# Shaping a minibinder against a pentapeptide repeat protein

The target is a pentapeptide repeat-containing protein from Barnesiella, or possibly one domain of it. Its site is made mostly of loops, where leucines and a phenylalanine lie among charged side chains.

Target sequence: MKEDLKYKGVDFSDIESDREFYGCTFEECSFARVKLTNVLFSRCEFIRCDFSLCKIYGVSFQDVRFVGCKMLGVDFTGCKGLLSSFDFEKCLLQFSSFIGMKLKSCNFIDCNLEEADFTECNLAEANFDCAVLNRTVFFHTNLEQADFSTAIGYEIDPRHNSLRKA

The starting binder has 74 residues: SKYAKGILTEREKQRAISLSKLSPDDQEGLADVNPDFVRRKIVYMEKFLNQVSKSNKDWERVLKAYEIVKKKLQ

A model of the two together, with the target as the first chain:
């Protein structure tokens, strides 16, 4: 168990399975192409970290914030979805997957979500302020009261998505 | 009808091109971490390579990406 630590410029390529982090800050750290197995991040913040092509197996993100992170192709469906909660600001999330996740009120502020997949997500009240949504997949997605007012490039078919007050 | 022939829309052309904008290492890596997504991309890339002129500015880059990810998924 690691608690209230600050990591700067660390390469986590050798991270052990079942590791737990509480209240930690990760600045300019690399998790790129790392296999994360049963890791817990609770009340952690990731600033300018690289998660590109990271593999997630049973990871829990509890009250986590990603700021300025590169997250190319991350499949978040490997998270323990029942307890996971996270927000994104200024993140590169191209080709990421969130299929079937409960993301109510989740922030994707100033994120690049090109060709990200939100099929079957609950995104009610989600915030896409300044997000890039070119070819982002919304299919059977709850987008009630989601904010697209400053987002660009989205195409959302109301026949397949819930859009009340969106 | 022309719709039965699978003629690519502009949106579908952009889906075929998008993977080719990544570095070769990232193309291969994406095929490793999300093979189902990349299999769907291969369908778009095959249609693009068959329907779009070889003189198109993106044709060669799409071909190179296609070869990398197709080989990775074998």
């Amino acid at each position: 168990m690691k608690e209230d630590l600050k990591y700067k410029g660390v390469d986590f390529s050798d991270i052990e399975s079942d590791r737990e982090f509480y209240g930690c800050t990760f600045e300019e750290c690399s998790f790129a192409r790392v296999k994360l197995t049963n890791v817990l991040f609770s009340r952690c913040e990731f600033i300018r970290c690289d998660f590109s092509l990271c593999k997630i197996y049973g990871v829990s993100f509890q009250d986590v914030r990603f700021v300025g992170c590169k997250m190319l192709g991350v499949d978040f469906t490997g998270c323990k979805g029942l307890l996971s909660s996270f927000d994104f600001e200024k993140c590169l999330l191209q080709f990421s997957s969130f299929i079937g996740m409960k993301l109510k009120s989740c922030n994707f502020i100033d994120c690049n979500l090109e060709e990200a997949d939100f099929t079957e997500c609950n995104l009610a009240e989600a915030n896409f302020d300044c997000a890039v949504l070119n070819r982002t997949v919304f299919f059977h997605t709850n987008l009630e009261q989601a904010d697209f007012s400053t987002a660009i490039g989205y195409e959302i078919d109301p026949r397949h998505n819930s859009l009340r007050k969106a | 009808s022309k719709y039965a022939k699978g003629i690519l829309t502009e949106r579908e052309k952009q889906r075929a091109i998008s993977l080719s904008k990544l570095s070769p290492d990232d193309q291969e890596g994406l095929a490793d971490v999300n093979p189902d997504f990349v299999r769907r991309k291969i369908v778009y890339m095959e249609k693009f390579l068959n329907q779009v002129s070889k003189s198109n500015k993106d044709w060669e880059r799409v071909l190179k990406a296609y070869e990398i990810v197709k080989k990775k998924l074998q």

Every structure and binding outcome here is a computational prediction, and none comes from an assay. Each new design makes one or two swaps in the working design, the best so far, and is compared with it. Residues belong to the binder unless marked as the target's.

## Helix 1 and the loops

Q: Do Arg15 to Ser and Leu19 to Met, both in helix 1, give stronger predicted binding than the start?

A: Yes, modelled binding strengthens, and this becomes the working design. Arg15 lay against target Arg135, whereas Ser15 hydrogen-bonds to target Glu115. Met19 reaches target Phe95, where Leu19 had no lasting contact. Elsewhere, Arg11 gains hydrogen bonds to the target backbone and Arg40 a salt bridge to target Asp117, though Ser18 loses contacts. Separating positive charges and covering an aromatic ring could both help, so neither swap gets sole credit.

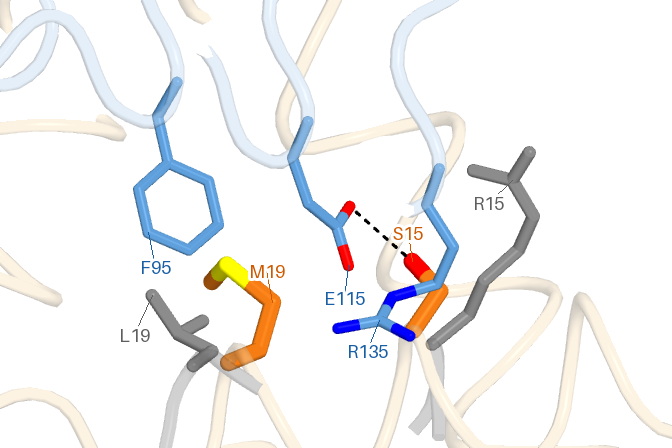
Arg15 to Ser and Leu19 to Met by target Phe95, Glu115 and Arg135, with old side chains gray, new ones orange and target residues blue. Only one of the repeated predictions is pictured each time, with dashes for its possible hydrogen bonds; the text follows the consensus of the predictions, so the two can differ.

Q: Do the loop swaps Leu22 to Met and Asn34 to Ser impair binding?

A: Yes, predicted binding is badly impaired. Met22 keeps leucine's contact with target Phe95 and adds target Leu72, while position 34 only grazes the target before and after. Arg40 loses its salt bridge and Arg11 a backbone hydrogen bond, which may matter more than the local changes.

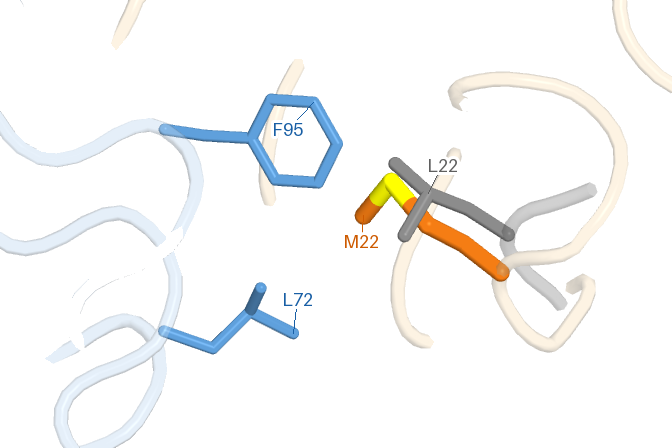
Leu22 to Met beside target Leu72 and Phe95.

## The charged edges

Q: Would Asp26 to Val, in helix 2, be expected to raise or lower binding?

A: Neither; binding likely stays about level, and the swap is not kept. Valine gives up the salt bridge to target Arg33 and only brushes the surface. Neighbouring Asp25 takes over that bridge, which may compensate.

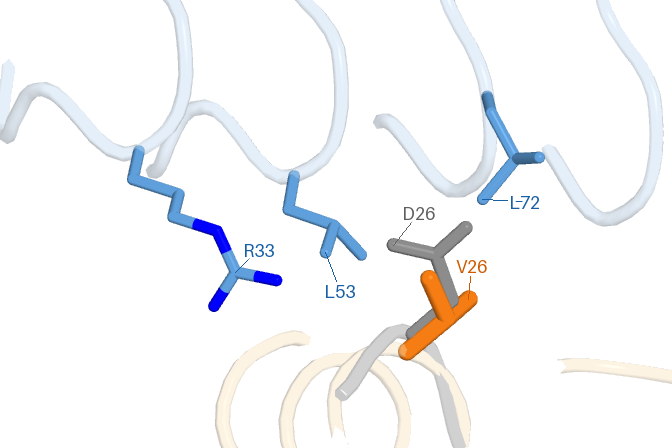
Asp26 to Val near target Arg33, Leu53 and Leu72.

Q: Do Arg11 to Tyr in helix 1 and Asp32 to Ile in helix 2 strengthen binding?

A: No, computed binding weakens greatly. Tyr11 still rests on target Arg135 but lacks arginine's backbone hydrogen bonds and its salt bridge to target Glu155. Ile32 cannot replace aspartate's bridge to target Lys55. Losing charge pairs on both helices is a plausible cause.

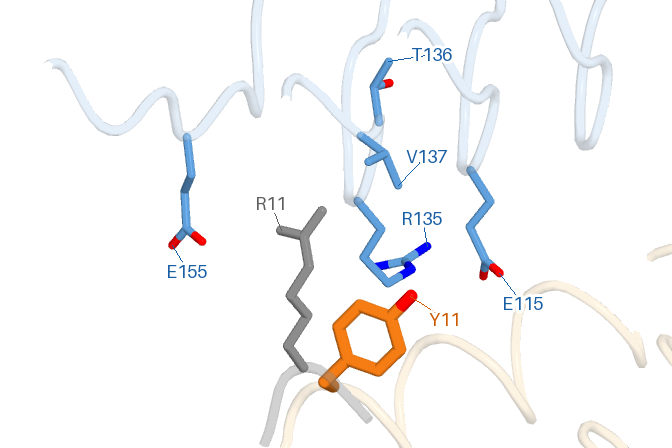
Arg11 to Tyr near target Arg135, Thr136 and Glu155.

## Outside the site, and along helix 1

Q: Do Lys5 to Asn, in a loop, and Met45 to Phe, in helix 3, impair binding?

A: Yes, severely in the model. Neither position holds a stable contact with the target before or after. Arg11 loses its hydrogen bond to target Thr136, but the contacts do not explain so large a drop.

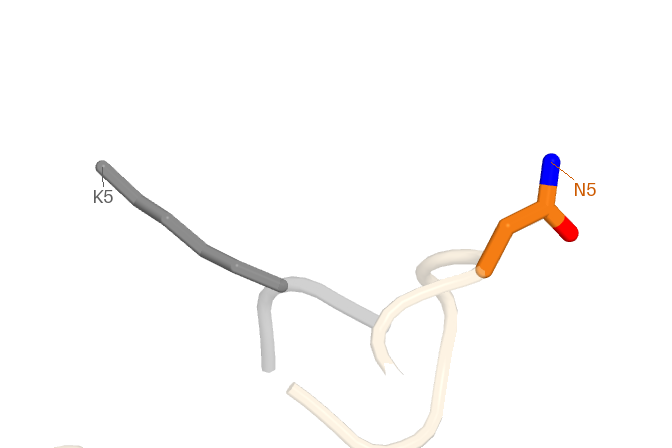
Lys5 to Asn, with the old binder laid onto the new pose and no target residue close enough to draw.

Q: Would Gln14 to Tyr and Ser18 to His, in helix 1, raise or lower binding?

A: Lower it greatly, the prediction says. Tyr14 leans on target Arg135 as glutamine did. His18 replaces serine's glancing contacts with packing against target Gln94, Phe95 and Glu115, hydrogen-bonding to the last. These richer contacts leave the loss unexplained.

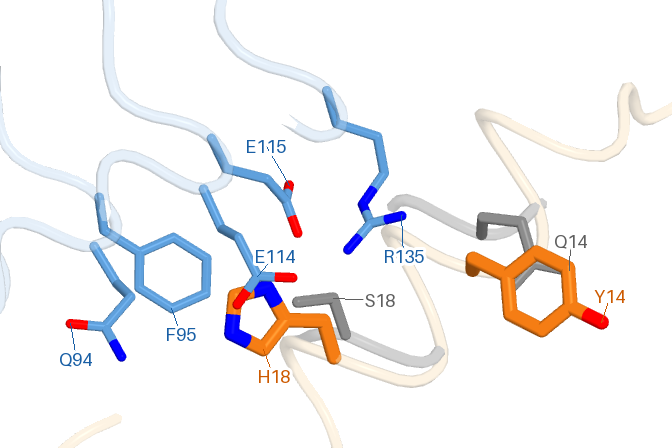
Gln14 to Tyr and Ser18 to His near target Gln94, Phe95, Glu115 and Arg135.

## Helix 3 and target Phe95

Q: Does Phe37 to Val bring about stronger binding than the working design has?

A: No, predicted binding weakens. Phe37 lies against target Phe95, while valine makes no lasting contact. The short, branched side chain probably cannot span the gap that the ring fills.

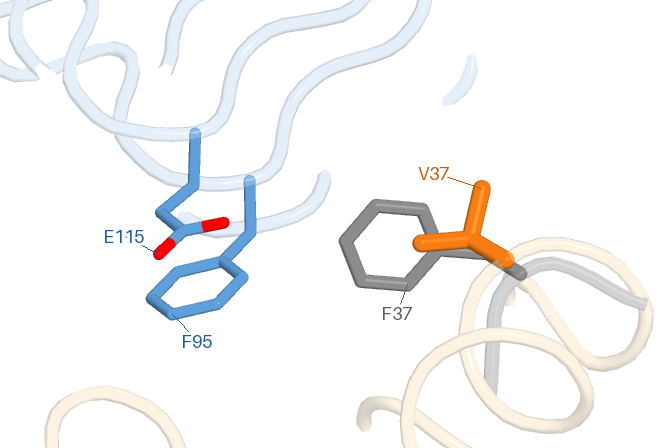
Phe37 to Val near target Phe95 and Glu115.

Q: Does Lys41 to Tyr, a helical turn further on, impair binding?

A: No, it improves modelled binding and joins the working design. Lysine formed a salt bridge with target Glu115. Tyrosine hydrogen-bonds to that glutamate and also lies against it and target Phe95, so a ring with a polar tip seems to suit this mixed surface. Ser18 also gains a hydrogen bond to target Glu115, and Asn34 one to target Asp75.

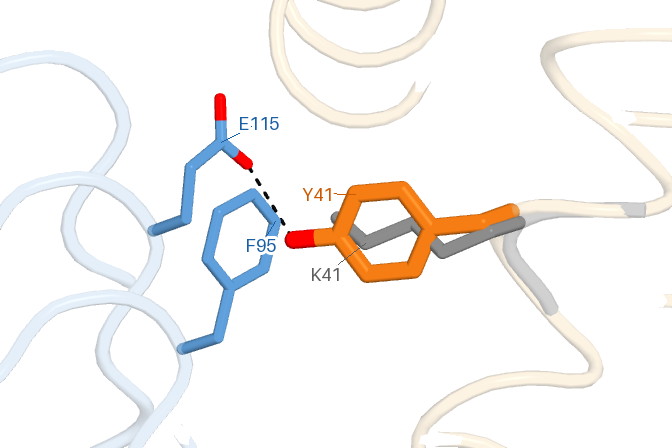
Lys41 to Tyr beside target Phe95 and Glu115.

## Helix 2 and the target's leucines

Q: Would Leu22 to Trp, in the loop, and Leu30 to Tyr, in helix 2, be expected to raise or lower binding?

A: Lower it, most likely by a wide margin. Both rings keep the leucines' partners, and Tyr30 adds a hydrogen bond to the backbone of target Phe95. Ser18, however, loses its hold on target Glu115 and Arg135, perhaps because the added bulk shifts the binder.

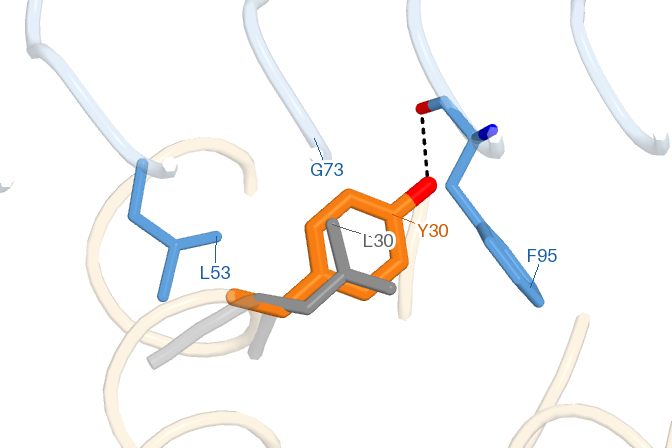
Leu30 to Tyr, one of the paired swaps, by target Leu53, Gly73 and Phe95.

Q: Does Leu30 to Tyr alone strengthen binding?

A: No, computed binding falls steeply, even without Trp22. Tyrosine meets target Leu53, Gly73 and Phe95 as leucine does, and again adds the backbone hydrogen bond. But Asn34 loses its bond to target Asp75, and Phe37 its contact with target Ser97. This spot seems to fit a compact nonpolar side chain better.

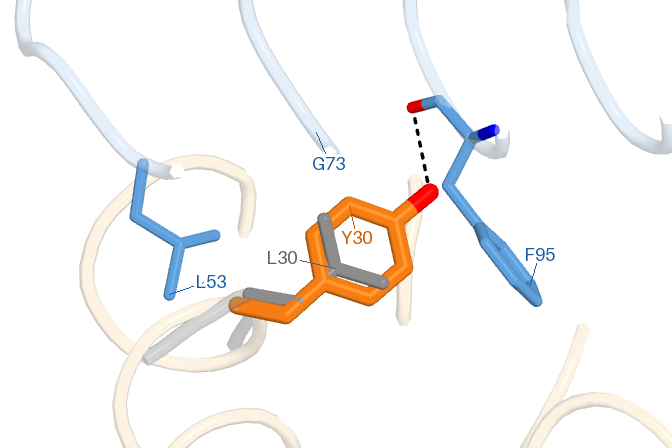
Leu30 to Tyr alone, by target Leu53, Gly73 and Phe95.

Q: Do Ser18 to Gly and Leu30 to Arg impair binding?

A: Yes, predicted binding suffers greatly. The binder cannot be placed reliably, so its new contacts are unknown. Glycine tends to destabilize helices, and arginine brings charge to leucine's nonpolar patch; either could contribute.

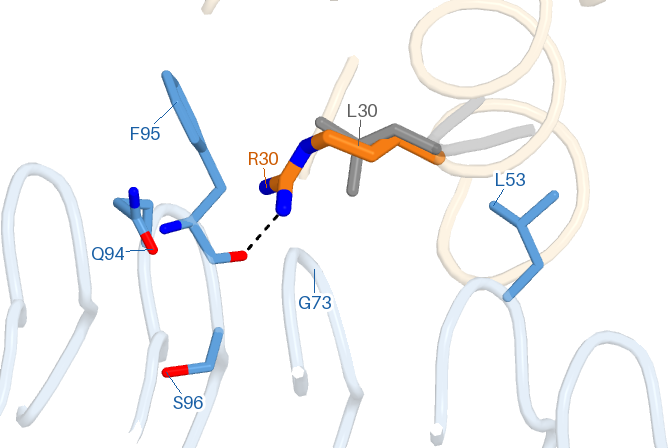
Leu30 to Arg, drawn with target Leu53, Gly73 and Phe95.

## Facing target Glu115

Q: Would Ser18 to Leu, with Arg40 to Phe in helix 3, raise or lower binding?

A: Lower it sharply, by the prediction. Leu18 touches target Phe95, Glu114 and Glu115 but cannot make serine's hydrogen bonds to target Glu115 and Arg135. Phe40 forfeits the salt bridge to target Asp117, and Leu30 slips off target Gly73 and Phe95. The two swaps' effects cannot be separated.

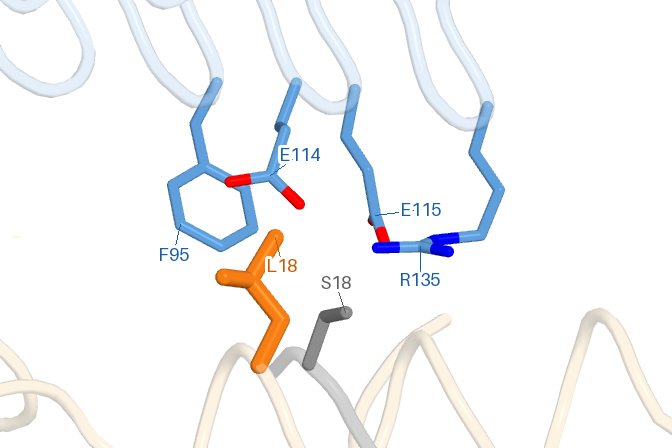
Ser18 to Leu near target Phe95, Glu114, Glu115 and Arg135.

Q: Do Ser18 to Ala and, in helix 2, Gly29 to Ala yield stronger binding?

A: No; modelled binding roughly matches the working design, which stays. Ala18 still touches target Glu115 without serine's hydrogen bonds, and Ala29 settles against target Leu53, which glycine only skimmed. Either those bonds matter little or the new packing offsets their loss.

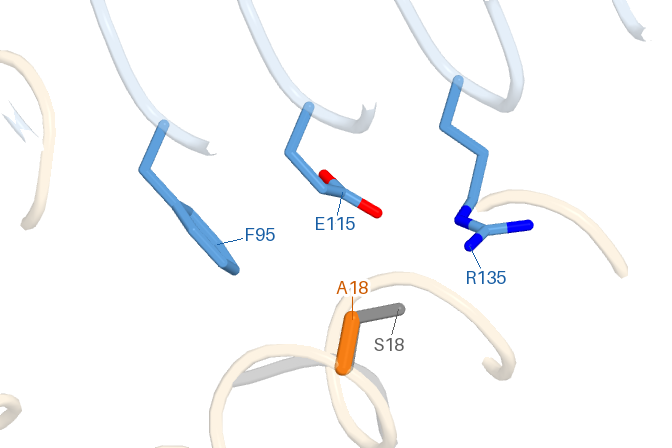
Ser18 to Ala near target Phe95, Glu115 and Arg135.

Q: Does Ser18 to Tyr impair binding?

A: No; predicted binding is left about intact, and serine is retained. Tyrosine spreads over target Gln94, Phe95, Glu114 and Glu115, trading serine's hydrogen bonds for one to target Glu114. Since a large ring is tolerated, size alone at position 18 is unlikely to explain the histidine and leucine designs.

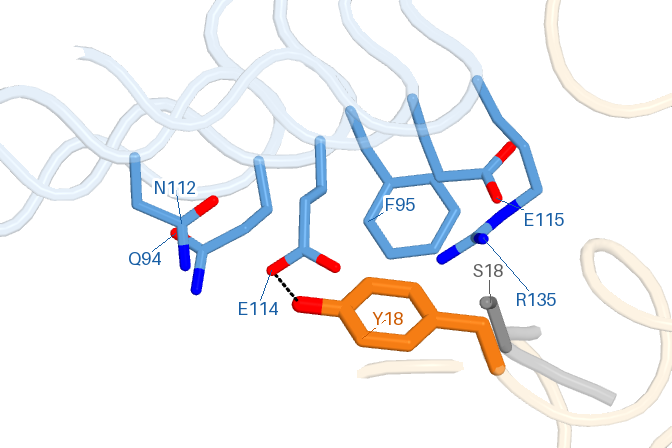
Ser18 to Tyr among target Gln94, Phe95, Glu114 and Glu115.

## Helix 4 and the rim of the site

Q: Would Lys57 to Glu and Asp58 to Asn, where a loop enters helix 4, be expected to raise or lower binding?

A: Neither; binding is likely much the same, and the swaps are dropped. Neither position engages the target before or after, which may be why the altered charges matter little.

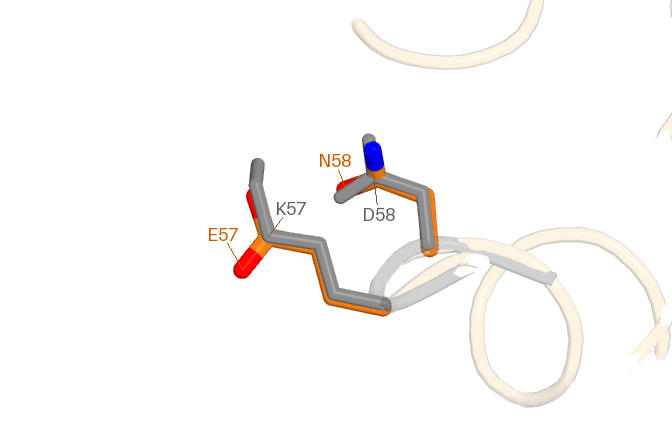
Lys57 to Glu and Asp58 to Asn, with no target residue close enough to draw.

Q: Do Arg11 to Tyr and, in helix 2, Val33 to Ala strengthen binding?

A: No, computed binding weakens. Tyr11 keeps the packing and backbone hydrogen bond with target Arg135 but loses the links to target Thr136 and Glu155. Ala33 still meets target Lys55 but, unlike valine, falls short of target Leu53. Either loss could be responsible.

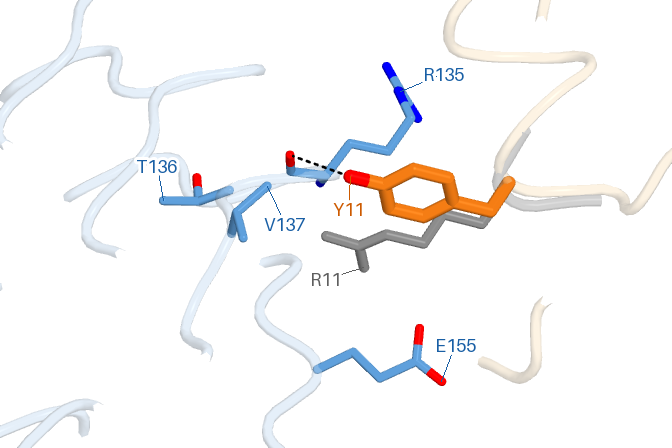
Arg11 to Tyr beside target Arg135, Thr136, Val137 and Glu155.

## Where helices 1 and 3 meet the target

Q: Do Arg11 to Glu and Phe37 to Tyr impair binding?

A: Yes, heavily in the model. Glu11 puts a negative charge near target Glu155, probably turning attraction into repulsion. Tyr37 stays on target Phe95 and hydrogen-bonds to the backbone of target Glu115, but leaves target Ser97 and Asp117. Its share of the loss is unknown.

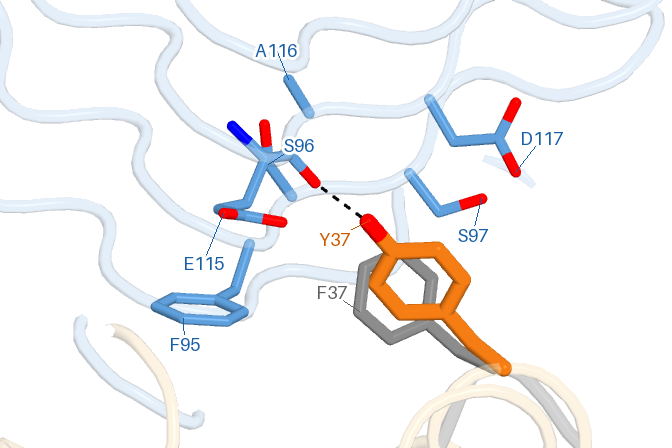
Phe37 to Tyr near target Phe95, Ser97, Glu115 and Asp117.

Q: Would Asp32 to Pro and Tyr41 to Phe be expected to raise or lower binding?

A: Lower it, most likely by a lot. Pro32 loses the salt bridge to target Lys55 and may distort helix 2. Phe41 keeps the ring contacts but has no hydroxyl for target Glu115, and Ser18 loses its hydrogen bonds too. Both swaps are plausible causes.

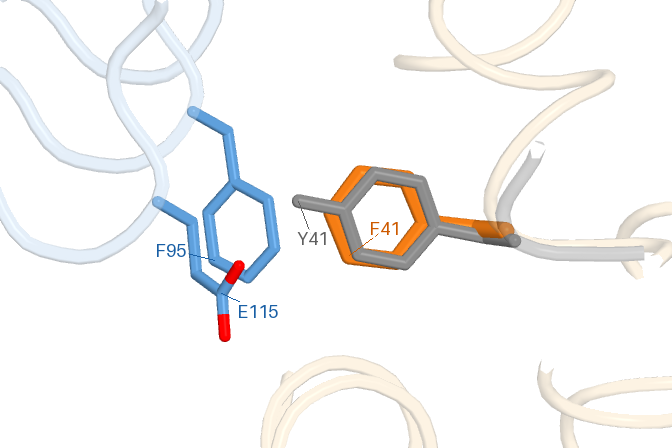
Tyr41 to Phe beside target Phe95 and Glu115.

Q: Does Met19 to Arg bring about stronger binding?

A: No, predicted binding weakens greatly. Arginine still touches target Phe95 and adds a salt bridge to target Glu115, but Ser18 loses that glutamate and Arg11 its bond to target Thr136. The new charge may disrupt a polar network that neutral methionine leaves alone.

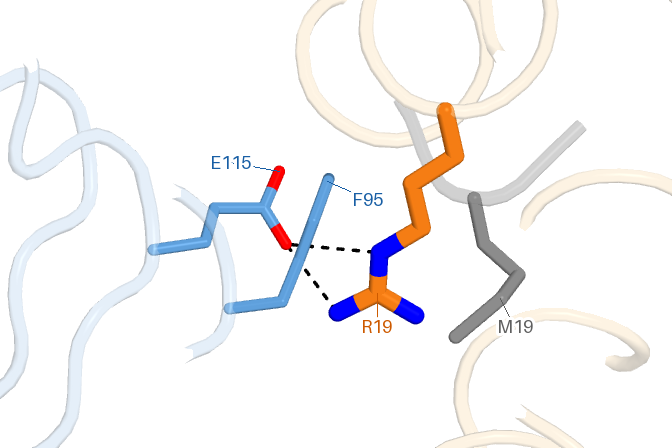
Met19 to Arg beside target Phe95 and Glu115.

## The whole interface

The best design carries Arg15 to Ser, Leu19 to Met and Lys41 to Tyr. It is predicted to bind far better than the start, with a confidently modelled interface.

Final sequence: SKYAKGILTEREKQSAISMSKLSPDDQEGLADVNPDFVRRYIVYMEKFLNQVSKSNKDWERVLKAYEIVKKKLQ

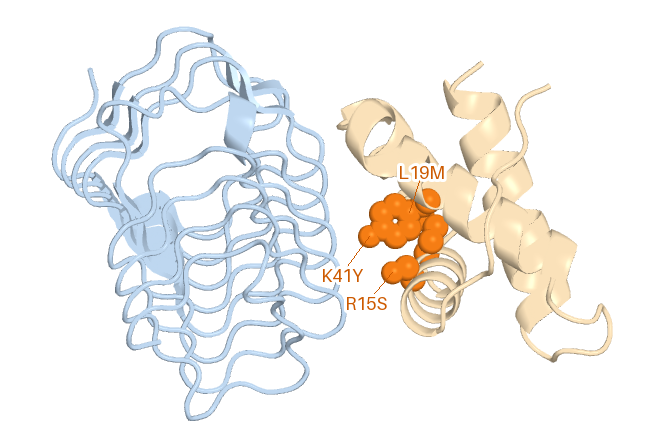
The final complex, with the target pale blue, the binder pale orange and side chains that differ from the start as orange spheres.

The predictions favor surrounding target Phe95 with uncharged side chains: leucine at 22 and 30, methionine at 19, phenylalanine at 37 and tyrosine at 41. Tyr41 also joins Ser15 and Ser18 in hydrogen-bonding to target Glu115. Single swaps support the choices at 19, 30, 37 and 41 most directly.

Around that centre, they favor keeping Arg11 opposite target Glu155, Asp32 opposite target Lys55 and Arg40 opposite target Asp117, though this evidence comes from paired swaps. Positions 18, 26, 29, 57 and 58 tolerate some change.

They disfavor tyrosine at 30, valine at 37 and arginine at 19. An added hydrogen bond or salt bridge can come with weaker predicted binding, so judge a swap also by the contacts its neighbours keep.